# Changes to a minibinder against an SLH domain-containing protein

The starting design was a helical minibinder of 63 residues, which could not be placed on its target with any confidence. That target was an SLH domain-containing protein from Eubacteriales, possibly a single domain of it.

Target: MKKFSPDSYITRGALVTALGRMAELDTNKYTTSSFTDIKAGTTYSPYIEWACEEGIIKGISNDKFAPNRPITREEVALILQNYANATYYKLPITREMTTYADASSISSPYKDAVNAMQQAGIMMGGSNHMFNPKSYTTRAEVSSMLHRFIKLTIDPATAQGWEIDDSGQWLYYKEGLMVANKWLQIDDKWYYFNADGSLAKSTLVDGYEVDENGMRKDK

Starting design: DFEKLFKEFKDDPLGAAMLIFYLITRHPEFREFVLEVLKKNPNISVDELFKLVKEFYEKKEKQ

The two are predicted to dock like this:
Amino acid sequence: MKKFSPDSYITRGALVTALGRMAELDTNKYTTSSFTDIKAGTTYSPYIEWACEEGIIKGISNDKFAPNRPITREEVALILQNYANATYYKLPITREMTTYADASSISSPYKDAVNAMQQAGIMMGGSNHMFNPKSYTTRAEVSSMLHRFIKLTIDPATAQGWEIDDSGQWLYYKEGLMVANKWLQIDDKWYYFNADGSLAKSTLVDGYEVDENGMRKDK
Amino acid sequence: DFEKLFKEFKDDPLGAAMLIFYLITRHPEFREFVLEVLKKNPNISVDELFKLVKEFYEKKEKQ
């Protein structure tokens, strides 16, 4: 078993192997390989064949899988949707859908999954409302997405409130909508959210100073 | 077998999250346990939650 690092990118092969182990896959049913870069009979070969057959992930071409390539964000979205389906969990709609600035860069097979992740509150964009569909995903980032999944299965209301976006910026969701262009009082403290939803920090807004944590200073 | 998976994913936050998700969607007793944990500690990490879920599983198996 390879050592895991939260900051390393997760590979395509590693993720599908983990999913296959969780699904208690009967590896005897998957004895051949459709991909020239995957040797039949290796430990991970059955999981790759299974995942492609189930539509969890796709090869990069008709005959290549690229098991050691880091996984992209749009690929993670599809995997998470398929994982929810495989576990019979119906993804909730807890946030209103918005169009990402880079929506045209999301490949067609992933568009529905990316939308589902946004509406469920599992994946969101970062700076400038970008989804970044082709960016690689770290192990820690996927773990955080699954953590949101866990919370949602318990209480859909966990999709509301404070959230950290992909750029590390604090956002606030109220009744499914990202708070933007306004002051909001949260737990008796005032905060300002910029046009892009980001929390204003260490600056002056409407004549009021906000500190490093975004809290408005009293006069 | 869950016992083997708990050992395998001990130092794998992604595998840990996946196992927790699988358990809470398929097994109501794990769902109820995780609900109680999240009520007490809403910001609990995946690693700590995994530890508690593992302890819950082990306690249940002794009964």

All complexes here were modeled, and the binding outcomes are predictions drawn from those models. Each design was built on, and compared with, the best one so far, called the reference. Changes always refer to binder residues.

## F21->E, R31->L and S45->Q

F21 lay in helix 2, R31 in helix 3 and S45 in a loop, none with a known target partner. Following these changes, predicted binding was reduced, and the start remained the reference. The placement stayed uncertain, so contacts offered no explanation.

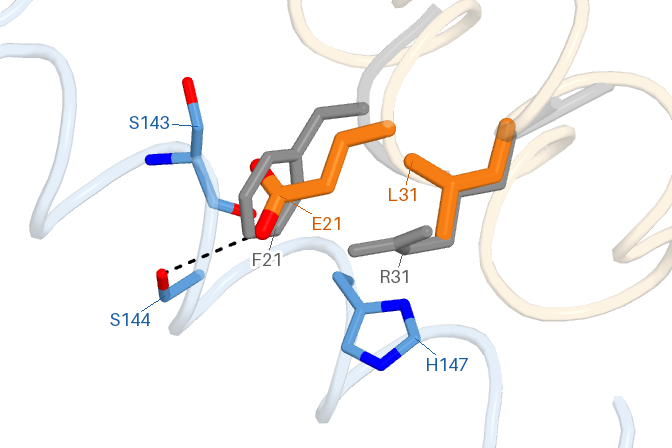
F21->E and R31->L near target S143, S144 and H147, with the old binder laid onto the new pose (old side chains gray, new ones orange, target residues blue). Only one of the repeated predictions is pictured each time, with dashes for its possible hydrogen bonds; some don't hold up in repeat predictions, and the text doesn't count them.

## L14->I, G15->M and K39->R

L14 and G15 in helix 2 and K39 in helix 3 likewise had no assignable partners. Relative to the reference, modeled binding improved, and all three changes were carried forward.

The binder now had a defined position. Its I14 lay against target I10, R139, V142 and L146, and its M15 against target A18, while its R39 found no lasting partner. Replacing glycine may have steadied the helix and added nonpolar surface, though no change was tested alone.

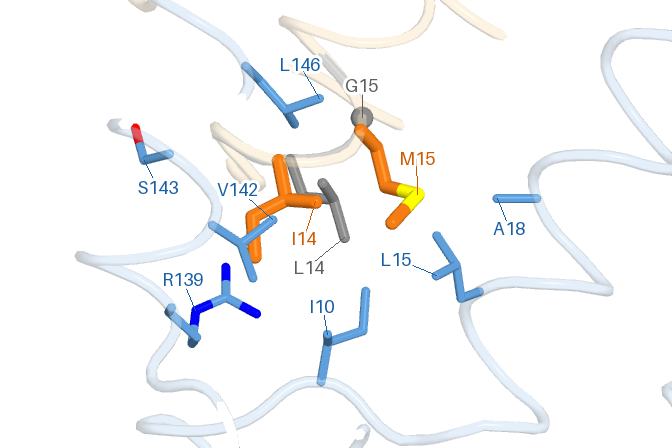
L14->I and G15->M among target I10, A18, R139, V142 and L146.

## F21->L

Binder F21 rested against target Y83, Y89, F149 and T153. For the leucine variant, binding was expected to be stronger, and it became the reference.

L21 met target F149, I150 and T153, leaving the tyrosines. Binder M15 gained target R21 and M22, and binder Y22 hydrogen-bonded to target E24, although binder M18 and I24 lost some packing. The smaller side chain probably let helix 2 settle more comfortably.

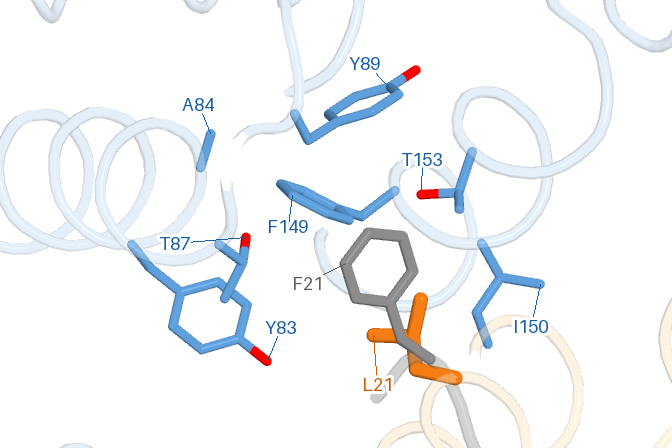
F21->L beside target Y83, Y89, F149, I150 and T153.

## P13->A

Binder P13, at the start of helix 2, leaned on target F4. The computed comparison put the alanine variant far below the reference, and proline stayed.

A13 only grazed target S143. Binder I14 also lost target F4, and binder F9 and M15 lost target R21, despite some new packing elsewhere. The proline ring probably both fixed the helix's first turn and supplied a surface for the target's aromatic ring.

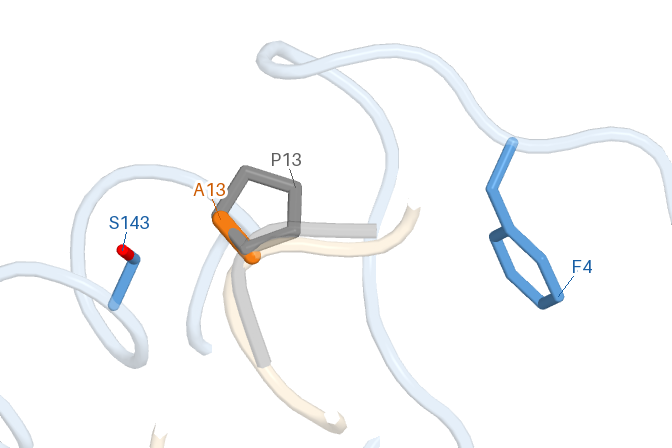
P13->A with target F4 and S143.

## F9->K, D12->E and M18->Y

Binder F9 in helix 1 touched target R21, loop residue D12 brushed target F4 and R139, and M18 in helix 2 lay against target L19 and L146. Checked in silico, the design looked like a large downgrade and was dropped.

It could no longer be placed reliably. Tyrosine may have crowded the nonpolar site, or lysine may have been repelled by target R21, but the causes could not be separated.

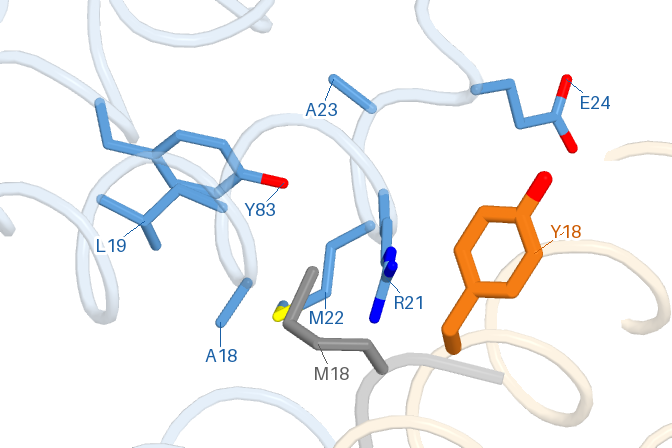
M18->Y near target A18, L19, M22 and Y83.

## L19->K, L35->I and I44->Y

Binder L19 in helix 2 skimmed target M22, L35 in helix 3 touched target I154, and the backbone of loop residue I44 hydrogen-bonded to target H147. Following these changes, predicted binding was greatly reduced, and the reference stood.

Each new residue kept its predecessor's partner, so direct contacts explained little. Elsewhere, amid some gains, binder M15 lost target R21 and binder R26 lost its salt bridge to target E24, suggesting a shifted fit.

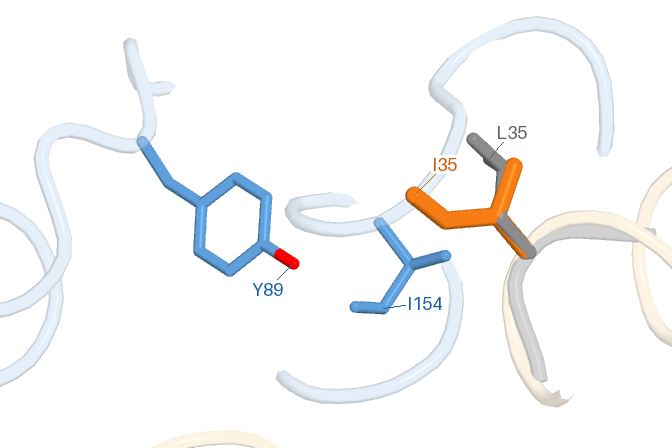
L35->I near target Y89 and I154, with the old binder laid onto the new pose.

## L19->V, P42->A and I44->F

Binder L19 lightly touched target M22, while loop residues P42 and I44 made backbone hydrogen bonds to target K151 and H147, respectively. Modeled binding deteriorated sharply, and the changes were discarded.

No dependable placement remained. Losing proline's rigidity or adding a bulky ring might have disturbed the loop, although valine, a poorer helix former than leucine, could also have contributed.

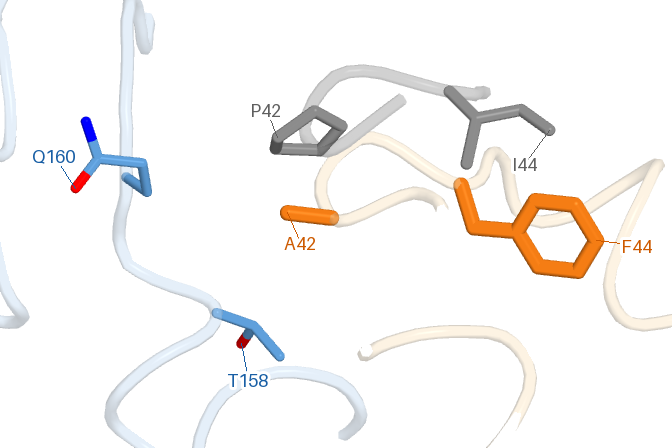
P42->A and I44->F near target T158 and Q160.

## M18->L, I44->V and V46->L

Binder M18 contacted target L19 and L146. Target H147 met both the backbone of binder I44 and binder V46 in helix 4. This variant was expected to bind more strongly, and it became the reference.

L18 reached target A18 and M22 as well as L19 and L146, and both interactions with target H147 survived. Binder L19 settled onto target M22, while binder I14 left target F4. Branched leucine plausibly filled the hydrophobic site better than methionine, but the gain belonged to the set.

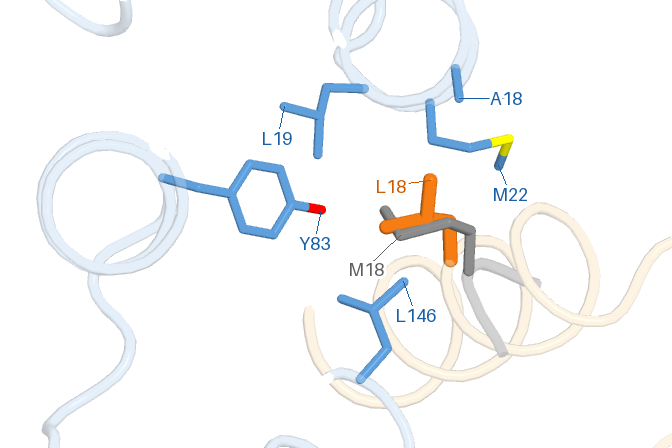
M18->L among target A18, L19, M22, Y83 and L146.

## Y22->K, R26->K and L35->K

In helix 2, binder Y22 touched target M22 and hydrogen-bonded to target E24, with which binder R26 formed a salt bridge. Binder L35 touched target I154 and D155. The computed comparison came out about even, so the reference was retained.

K22 kept only target M22, K26 preserved the salt bridge, and K35 still touched target I154. Lysine's long carbon chain and positive tip probably covered much of what the old residues had done.

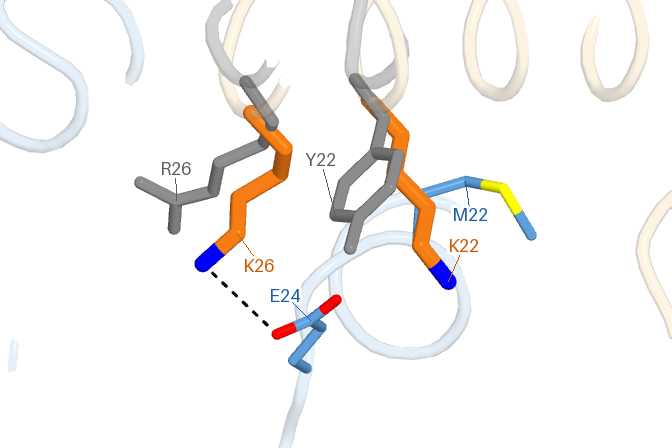
Y22->K and R26->K beside target M22 and E24.

## F2->Y, Y22->K and L23->I

Binder F2 in helix 1 and L23 in helix 2 had no persistent target partners, while Y22 touched target M22 and E24. Checked in silico, this design looked like an upgrade, and all three changes were kept.

This time K22 formed a salt bridge with target E24, and binder L38 gained target I154. Y2 and I23 stayed off the interface. The charge pair may have helped, but lysine had also appeared in the preceding, neutral design, so its effect may depend on its neighbors.

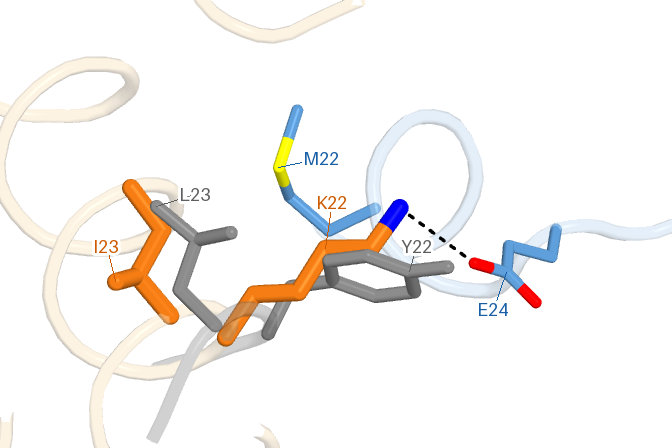
Y22->K and L23->I, with target M22 and E24.

## A17->D, I24->L and L35->P

In helix 2, binder A17 sat against target L146 and I24 against target I154. Binder L35 touched target I154 and D155. Following these changes, predicted binding fell steeply, and the reference was unchanged.

The placement became uncertain. Aspartate likely put a charge against nonpolar surface, and proline likely disrupted helix 3; either might have been enough.

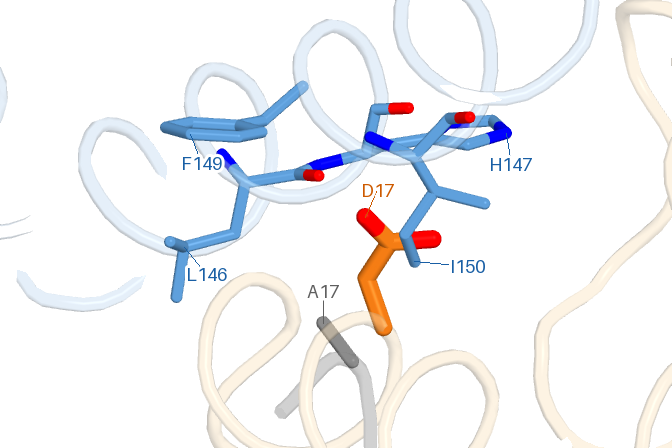
A17->D near target L146, H147, F149 and I150, with the variant laid onto the earlier design's pose.

## F9->Y, R39->Q and N43->Q

Binder F9 touched target R21 and M22, R39 formed a salt bridge with target D155, and loop residue N43 had no regular partner. Modeled binding persisted roughly unchanged, and the design was not adopted.

Y9 kept target M22, neither glutamine engaged the target, and binder P42 lost its hydrogen bond to target K151. These polar links therefore seemed dispensable here.

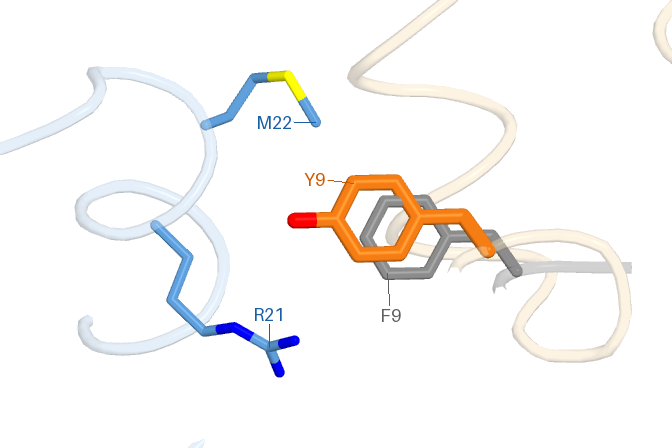
F9->Y beside target R21 and M22.

## D11->N, L18->A and I24->V

Binder loop residue D11 grazed target M1 and F4, L18 sat among target A18, L19, M22 and L146, and I24 touched target I154. This variant was expected to bind far more weakly and was set aside.

N11 lost touch with the target, V24 kept its partner, and the new alanine reached only target M22. An underfilled site at binder position 18 was the likeliest cause, though it was not isolated.

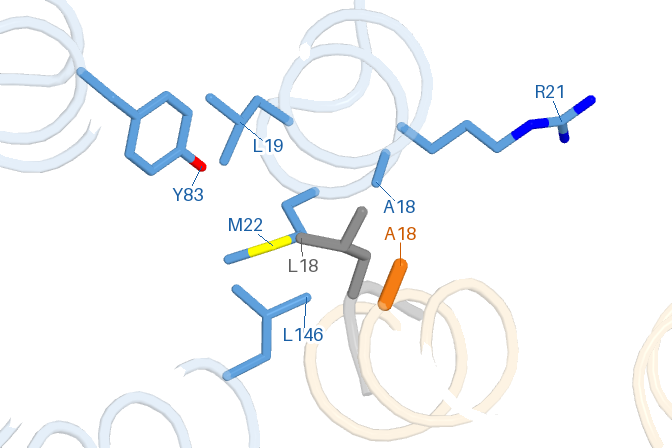
L18->A among target A18, L19, M22 and L146.

## F9->L

Binder F9 lay across target R21 and M22. The computed comparison put the leucine variant below the reference, so phenylalanine stayed.

L9 held neither contact, and binder K22 lost packing against target E24, while binder L38 gained target T158. With tyrosine tolerated earlier, this suggested that the position needed an aromatic ring's reach and flat face.

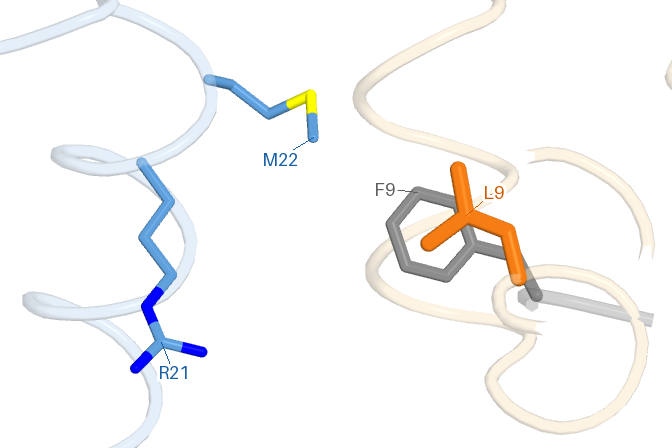
F9->L beside target R21 and M22.

## L19->F, I24->A and L35->V

Binder L19 touched target M22, I24 touched target I154, and L35 touched target I154 and D155. Checked in silico, the design looked like a major downgrade, and the reference held.

F19 kept target M22, but A24 merely skimmed target Y89 and I154, and V35 kept only target D155. Binder L38 traded target I154 for T158. Stripping cover from target I154 probably contributed, though the larger ring at binder position 19 may have too.

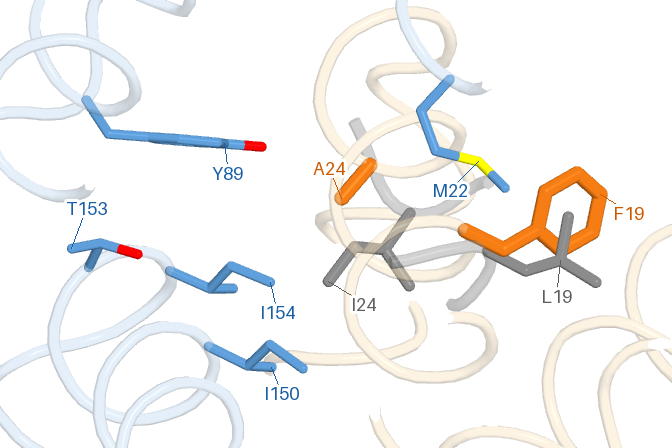
I24->A and L19->F with target M22, Y89, I150, T153 and I154.

## The final design

The best design overall came from F2->Y, Y22->K and L23->I, and also carried L14->I, G15->M, K39->R, F21->L, M18->L, I44->V and V46->L. Its interface was modeled with confidence, and it was predicted to bind far better than the start.

Final design: DYEKLFKEFKDDPIMAALLILKIITRHPEFREFVLEVLRKNPNVSLDELFKLVKEFYEKKEKQ

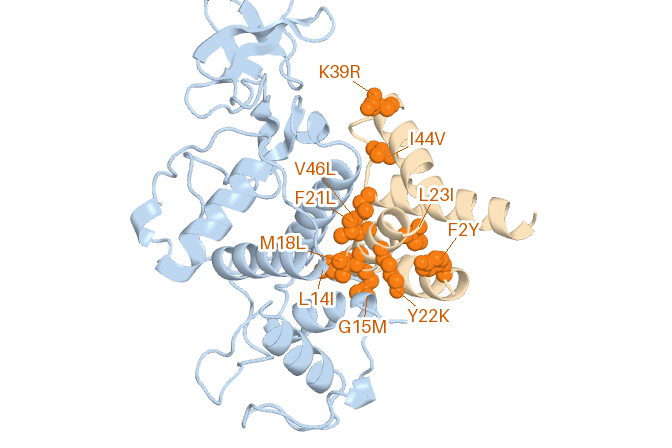
The final complex, with the target pale blue, the binder pale orange and side chains that differ from the start as orange spheres.

## What the predictions favor

The predictions favored a nonpolar face on binder helix 2. Binder I14 met target V142, M15 and L18 covered target A18 and M22, A17 and L18 met target L146, and I20 and L21 met target I150. Binder I24, V34, L35 and L38 surrounded target I154. Single changes gave the firmest guidance for the binder: proline over alanine at 13, leucine over phenylalanine at 21, and phenylalanine over leucine at 9.

Around that core, binder K22 and R26 paired with target E24, E8 with target R21, and D12 with target R139, while the binder's backbone at 44 held target H147. The salt bridge to target D155 appeared optional.

Grouped changes gave more tentative warnings. On the binder, avoid a charge at 17, a tiny or bulky residue at 18, replacing leucine at 19, shrinking 24, proline within helix 3 and aromatic rings at 44.